The binder covers a face of the target built from strands and their connecting loops, where a cluster of acidic side chains lies beside a patch of aromatic and aliphatic ones. The target is a sensory transduction regulator from Streptosporangiaceae, possibly a single domain of it, and the binder is a nanobody.

Target sequence: MTPSPPVVRPDRQLVEEILNELELGYTVDSEGDLAIATPQLTVYFLFGQEGALFTVRTFYERKFSVADKPKLLTALNEWNVDTVWPKVYAYTQDNGVVRVIGDSQLYCGAGVTREHLTTVIAHWTRSAIRFHRWLTDRLAYEIG

Starting nanobody: EVQLVESGGGLVQAGGSLRLSCVASGIDVAISHLAWYRQPPGNERDWVATISIYGIRYADSVKGRFTVSRDNAKNTLYLQMNSLEPEDTATYYCWDKFLRIWGQGTLVTVSS

Predicted structure:
């Protein structure tokens, strides 16, 4: 008889353990948020509703001009049509710089197993990187 | 356009209290990831407090003295500062973490 794996709501300590097992380097920022930071993208792990809403949110470091926003939005729509994760979107900062964010979310109200969460984290961190590479190629000859 | 506008700074004696406001436009304070930072003269910006749907957190240096809150009807974030010390002298900024948008800041001067 095999006992059922325990289910838990994600929290920072569990995700830190998983990131260590996956050999993914991370930091804890000044606000206490867990992140994987690279020059190209920063991946945040967020625990809403006391762990019932688990979000992997990626901030893409590349800056775009307002003049390039229409080409960017077309590319983002193409990605969102063809791909499940991350959901990608753009916004314009008050200094006129356009930025991209990608979100992947899981509802964990009844909890998830550690193994399930590990698979999700591995998949979504790879998907965040895949989008960066895809966007770079997609815009290579349209935006300098 | 997203904007954050701080107000409420001024000169206050040590031991006093002051409430700062950050009025937001273009975002909904109720669901935003907002923080207070402060920059003492000649120094880097230091984190003070965060409020979001993920909870409320404070820097150790202000715990028990400062309280962050929000008024969703006014789309405003507040920082209540009590038992002020000269070391709290700084320009205080409102920050939206995920949109990476700063307010322009409000100066707080705590005199001995």
């Amino acid at each position: 008889m095999t006992p059922s794996p325990p289910v838990v709501r994600p929290d920072r300590q569990l995700v830190e353990e998983i990131l260590n097992e996956l050999e993914l380097g991370y930091t804890v920022d000044s606000e206490g948020d867990l992140a994987i930071a690279t020059p190209q993208l920063t991946v945040y792990f967020l625990f809403g509703q006391e762990g019932a809403l688990f979000t992997v949110r990626t901030f893409y470091e590349r800056k775009f001009s307002v003049a390039d926003k229409p080409k960017l939005l077309t590319a983002l729509n193409e990605w969102n049509v063809d791909t499940v994760w991350p959901k990608v979107y753009a916004y314009t900062q008050d200094n006129g710089v356009v930025r991209v964010i990608g979100d992947s979310q899981l509802y964990c109200g009844a909890g998830v197993t550690r193994e399930h969460l590990t698979t999700v984290i591995a998949h979504w961190t790879r998907s965040a990187i895949r989008f960066h590479r895809w966007l770079t190629d997609r815009l290579a000859y349209e935006i300098g | 356009e997203v904007q954050l506008v701080e107000s409420g700074g001024g000169l206050v004696q040590a031991g006093g209290s002051l409430r700062l406001s950050c009025v937001a436009s273009g975002i909904d304070v109720a669901i935003s990831h907002l923080a207070w930072y402060r920059q003492p003269p000649g120094n880097e910006r230091d984190w003070v407090a965060t409020i979001s749907i993920y909870g409320i957190r404070y820097a150790d240096s202000v715990k028990g003295r400062f309280t962050v809150s929000r008024d969703n009807a006014k789309n405003t974030l507040y920082l209540q500062m009590n038992s002020l010390e000269p070391e709290d002298t700084a320009t205080y900024y409102c920050w939206d973490k995920f949109l990476r948008i700063w307010g322009q800041g409000t100066l707080v001067t705590v005199s001995s």

All structures and outcomes here are computed, not measured, and reflect how a model rates each variant's interface. Numbering is sequential along each chain and follows no antibody scheme.

At the start, binder H33, Y37 and T50 hydrogen-bond to target E31. Binder K97 forms salt bridges with target D29, E31 and D33, and binder R57 also pairs with D33. In CDR3, F98 and L99 rest on target Y44 and Y91 respectively, while R100 pairs with target E61.

Problem: What does F98W+L99M, in CDR3, do to the starting design?

Solution: It ranks higher and becomes the best design so far. W98 keeps the phenylalanine's contacts with target Y44, L46 and R57. M99 still lies against target Y91, though without the backbone hydrogen bond to it, and binder I101 now meets target D94. The larger ring or the flexible methionine may fit this patch better, but their effects cannot be separated.

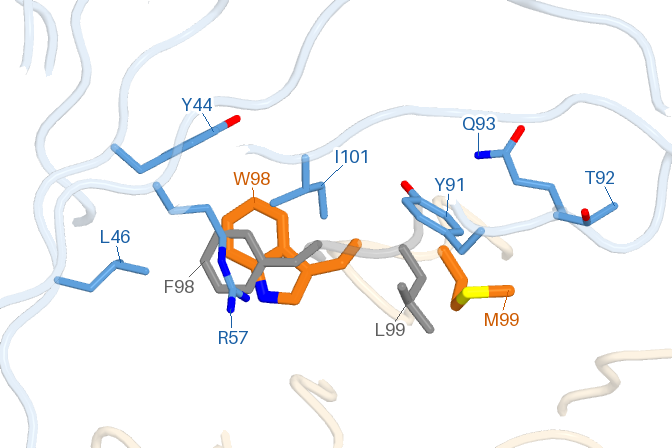
F98W+L99M near target Y44, L46 and Y91, with old side chains gray, new ones orange and target residues blue. These views use one predicted model apiece and draw its polar contacts as dashes; only those that persist from model to model count as bonds in the text.

Problem: How does H33R+W98M+M99F, spanning CDR1 and CDR3, compare?

Solution: It comes out far behind in the prediction. R33 replaces a hydrogen bond with salt bridges to target E31 and D33, but binder R57 loses its own bridge to D33. M98 leaves target Y44 and L46, while F99 lies against target Y91 and I101. The lost hydrophobic contact may outweigh the new charge pairs.

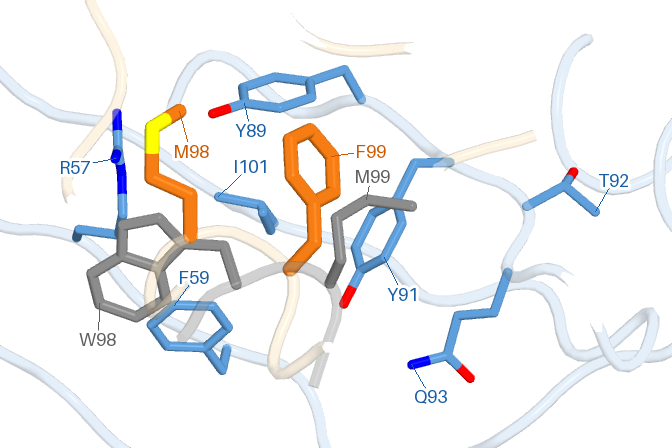
W98M+M99F beside target R57, Y91 and I101.

Problem: What happens with M99F alone?

Solution: The variant ranks lower, so M99 stays. Phenylalanine keeps the contact with target Y91 and the backbone hydrogen bond to Q93, and also reaches T92. These contacts do not explain the drop.

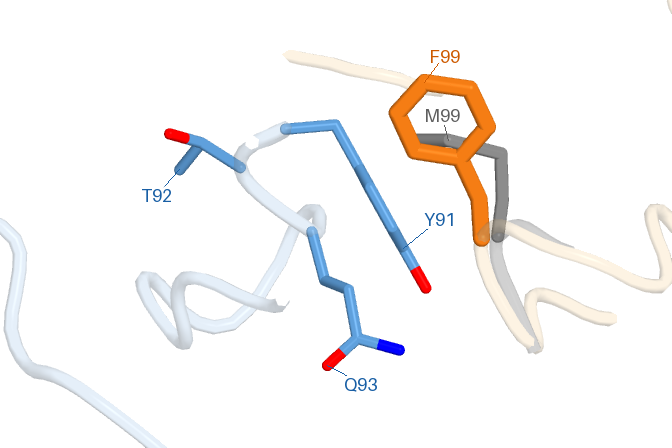
M99F with target Y91, T92 and Q93.

Problem: How does H33R+I53P+W98M, with a substitution in each CDR, fare?

Solution: It is predicted to be beneficial, and all three substitutions are carried forward. The binder shifts, and R33 trades histidine's hydrogen bond to target E31 for a salt bridge with D33. M98 retains contact with target Y44 and L46, and P53 grazes target F47, where isoleucine had no steady partner. Binder R57 now pairs with target E31 and binder Y54 meets target G32, while framework Y37 loses its hydrogen bonds.

H33R+W98M ranked far lower alongside M99F, so the proline, the retained M99 or both probably make the difference.

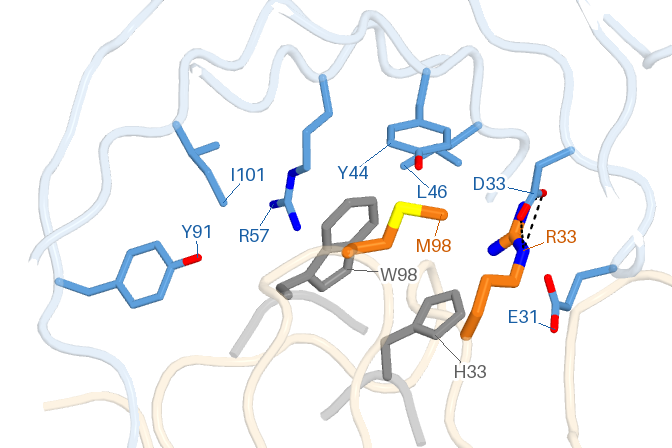
H33R+W98M among target E31, D33, Y44 and L46.

Problem: R33K+K97R+M99L keeps each side chain in its chemical class. What is the effect?

Solution: It is predicted to be strongly deleterious, and the model cannot place the binder with confidence. R33 and K97 had paired with the acidic cluster, and M99 had rested on target Y91 and I101. Charge is preserved, so side-chain shape and reach probably matter at one or more of these positions.

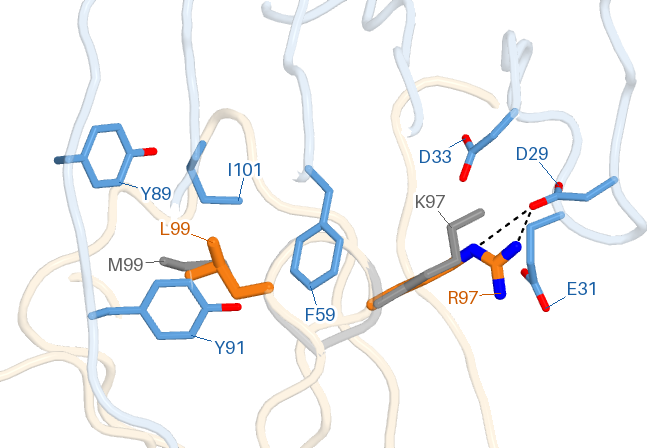
K97R+M99L with target D29, E31, D33 and Y91.

Problem: Where does Y54H+R57Q+R100Q, in CDR2 and CDR3, rank?

Solution: It ranks far lower, with no reliable binding geometry. Glutamines cannot reproduce the arginines' salt bridges to target E31 and E61, and histidine offers a smaller ring where Y54 met target R12 and G32. Any of these could contribute.

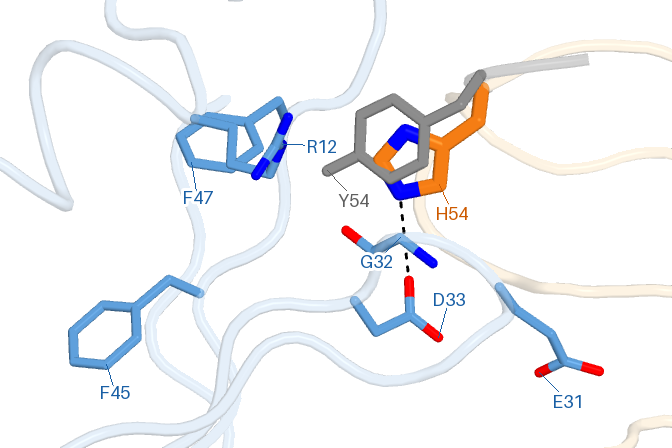
Y54H near target R12, G32 and F47.

Problem: What follows from I31L+R57Y+R100W, spread over all three CDRs?

Solution: This variant is expected to hurt. L31 settles against target L46 and T55, where isoleucine made only glancing contacts. However, Y57 has no steady partner and W100 only brushes target Q93 and D94. The salt bridges to target E31 and E61 go with the arginines, and the extra packing apparently does not compensate.

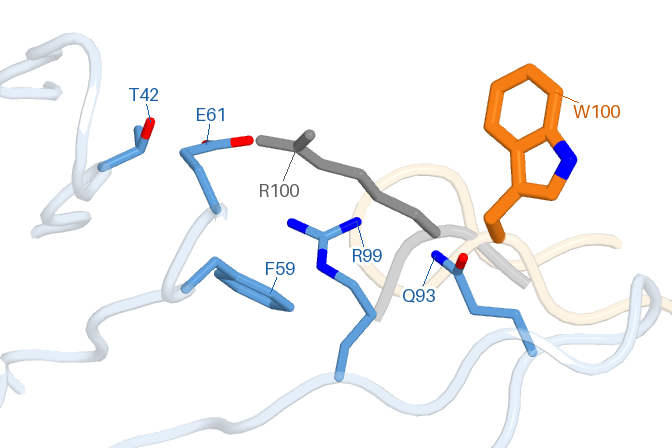
R100W beside target F59, E61 and Q93.

Problem: How does the design respond to R33Y+Y54S+I101V?

Solution: It falls far behind in the prediction. The binder moves, and Y33 lies on target L46 instead of pairing with D33. S54 hydrogen-bonds to the backbone of target F47, giving up tyrosine's contacts with R12 and G32. V101 still touches target Q93, which makes the other two substitutions the likelier causes.

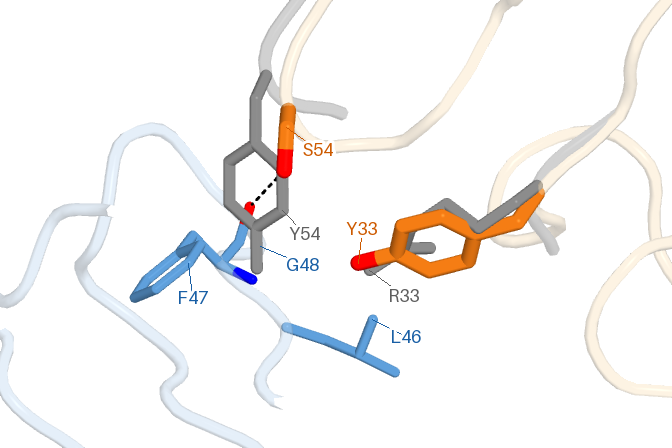
R33Y+Y54S near target L46, F47 and G48, with the old binder laid onto the new pose.

Problem: What is predicted for R57N+K97Y+R100I, in CDR2 and CDR3?

Solution: It is predicted to be very harmful, and the binder's placement becomes uncertain. The three replaced side chains were all positive and together paired with target D29, E31, D33 and E61. Lost charge complementarity is a plausible cause.

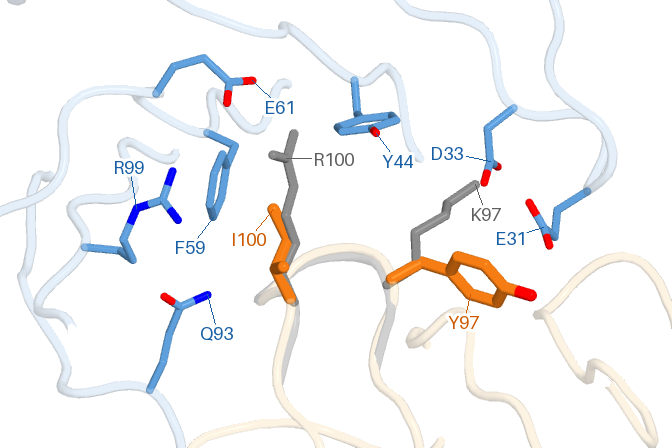
K97Y+R100I near target E31, D33 and E61, with the variant laid onto the earlier design's pose.

Problem: What does Y54L, in CDR2, do on its own?

Solution: It ranks far lower. Leucine touches target E31 and G32 but no longer meets R12. Binder R57 also loses its salt bridge to E31, and framework W102 its backbone hydrogen bond to target D94. An aromatic ring can lie favorably against an arginine, which may be why an aliphatic side chain is a poor replacement.

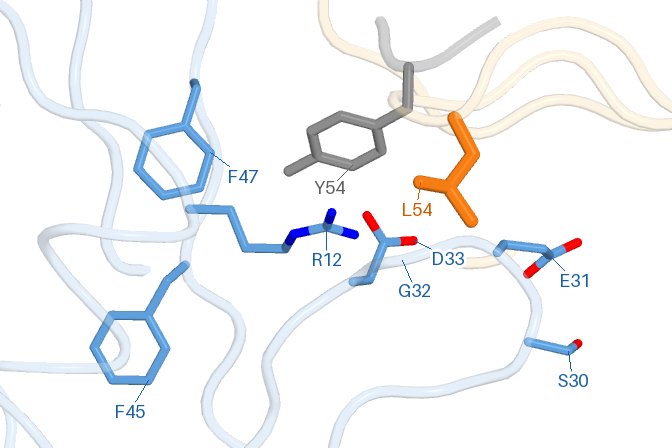
Y54L with target R12, E31 and G32.

Problem: How does R57T+K97I+R100K compare with the best design so far?

Solution: It is expected to hurt greatly. T57 makes no lasting contact, and I97 only skims target E31 where lysine bridged the acidic cluster. K100 remains positive, yet it fails to pair with target E61 and merely grazes Q93 and D94. The missing salt bridges probably account for the drop.

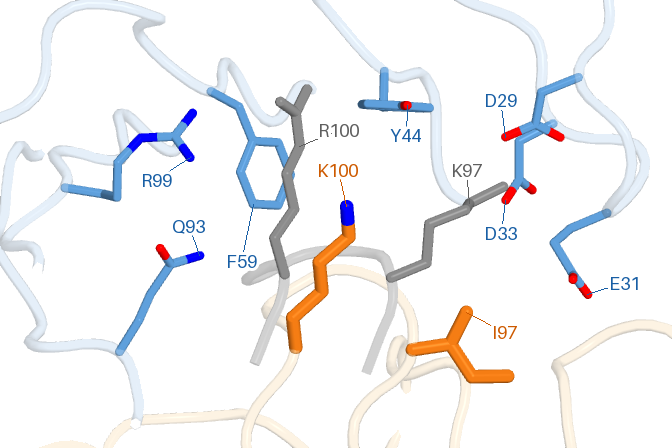
K97I+R100K among target D29, E31, D33 and Q93.

Problem: What is the effect of I31T, in CDR1?

Solution: It comes out ahead in the prediction and is kept. Isoleucine lightly touched target L46, G48 and R57, whereas threonine brushes only G48. Meanwhile, binder R33 and K97 both gain contact with target E31. A smaller, polar residue at the rim may let them settle closer, so the benefit could be indirect.

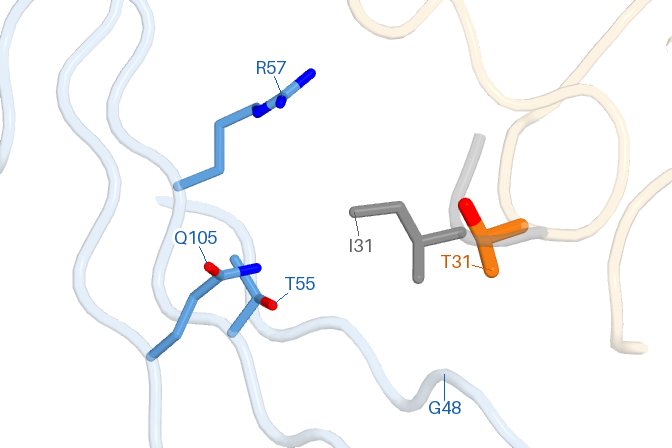
I31T near target G48, T55 and R57.

Problem: Where does R33H+S52H+I101N, again touching each CDR, land?

Solution: It is predicted to be highly deleterious, and no dependable complex emerges. R33 had paired with target D33, S52 had hydrogen-bonded to the backbone of target E31, and binder I101 had leaned on target Q93. A mostly neutral histidine at 33 or a bulky one at 52 could disturb this fit, but no substitution is isolated.

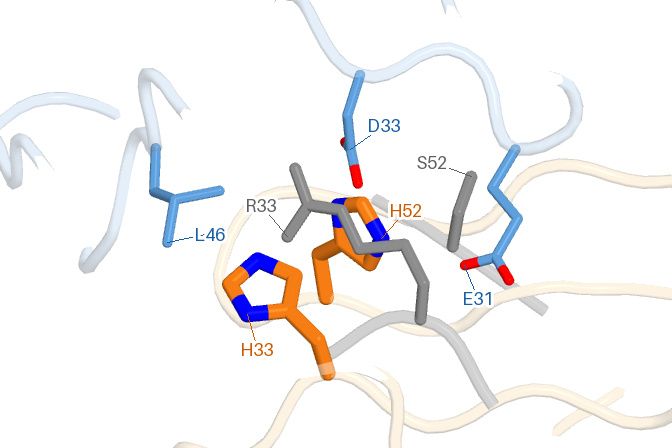
R33H+S52H beside target E31, D33 and L46.

Problem: What happens when R33Y is made alone?

Solution: The variant ranks far lower. Tyrosine hydrogen-bonds to target D33 and touches L46, but the salt bridge is gone. The binder shifts, pulling its Y54 off target R12 and G32 and its R57 off the backbone of target S30. In this design, R33 appears to hold CDR2 in position as well as supplying charge.

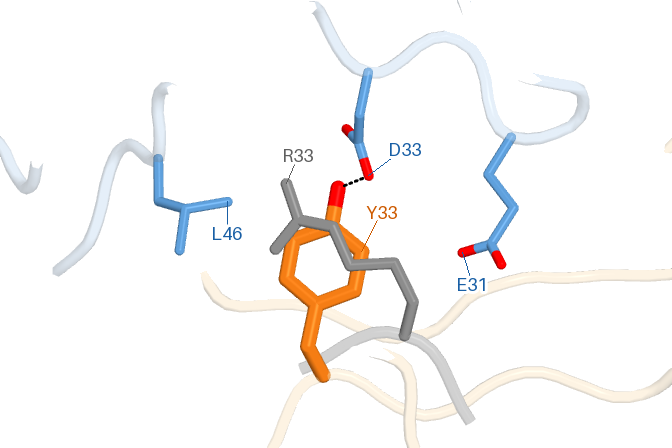
R33Y with target E31, D33 and L46.

Problem: How does R33G+R100H+I101Y, in CDR1 and CDR3, fare?

Solution: It comes out far behind in the prediction, with a placement too uncertain to read contacts from. The arginines that paired with target D33 and E61 are both removed, and a larger ring replaces the isoleucine beside target Q93. Losing both charge pairs is a likely explanation.

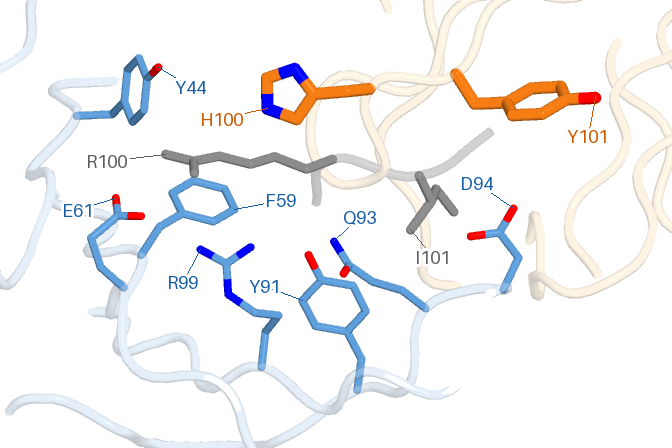
R100H+I101Y near target F59, E61, Q93 and D94.

Problem: What does T50S+R100T, in CDR2 and CDR3, do?

Solution: It is predicted to be very harmful. Position 50 hardly touches target E31 before or after. T100 contacts target F59 and I101 but lacks arginine's salt bridge to E61 and backbone hydrogen bond to Q93, and the binder shifts. R100T is the likelier cause, even though it removes a positive charge from beside target R99.

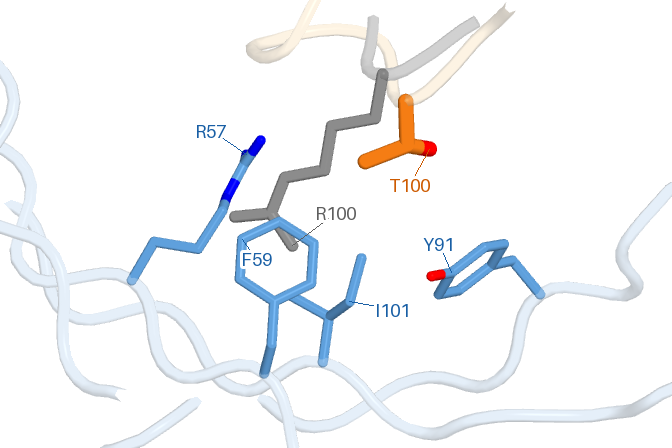
R100T near target F59, Y91 and I101, with the old binder laid onto the new pose.

The best design overall carries I31T+H33R+I53P+F98M+L99M. It ranks far higher than the start, and its interface is predicted with confidence.

Its sequence: EVQLVESGGGLVQAGGSLRLSCVASGIDVATSRLAWYRQPPGNERDWVATISPYGIRYADSVKGRFTVSRDNAKNTLYLQMNSLEPEDTATYYCWDKMMRIWGQGTLVTVSS

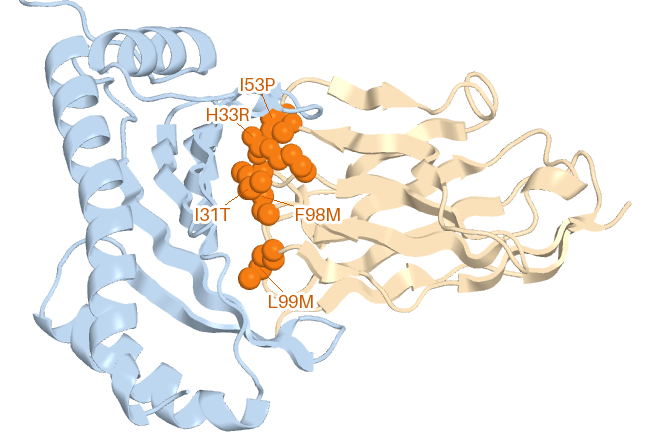
The whole final complex, with the target pale blue, the binder pale orange and side chains that differ from the start as orange spheres.

The predictions favor a binder that meets this target's acidic residues with well-placed positive side chains: arginine at 33 for target D33, lysine at 97 for target D29, E31 and D33, and arginine at 100 for target E61. They also favor keeping binder R57, which hydrogen-bonds to the backbone of target S30. Among these, only position 33 is tested alone.

Around those charges, the favored binder has tyrosine at 54 against target R12 and G32, methionine at 98 on target Y44 and L46, and methionine at 99 on target Y91 and I101. Threonine suits the rim at 31, and proline at 53 belongs to a favorable combination. Backbone hydrogen bonds from binder positions 99, 100 and 102 to target Y91, Q93 and D94 complete the interface.

The predictions argue against removing the positive charges, placing tyrosine at 33, leucine at 54 or phenylalanine at 99, and assuming that lysine and arginine are interchangeable.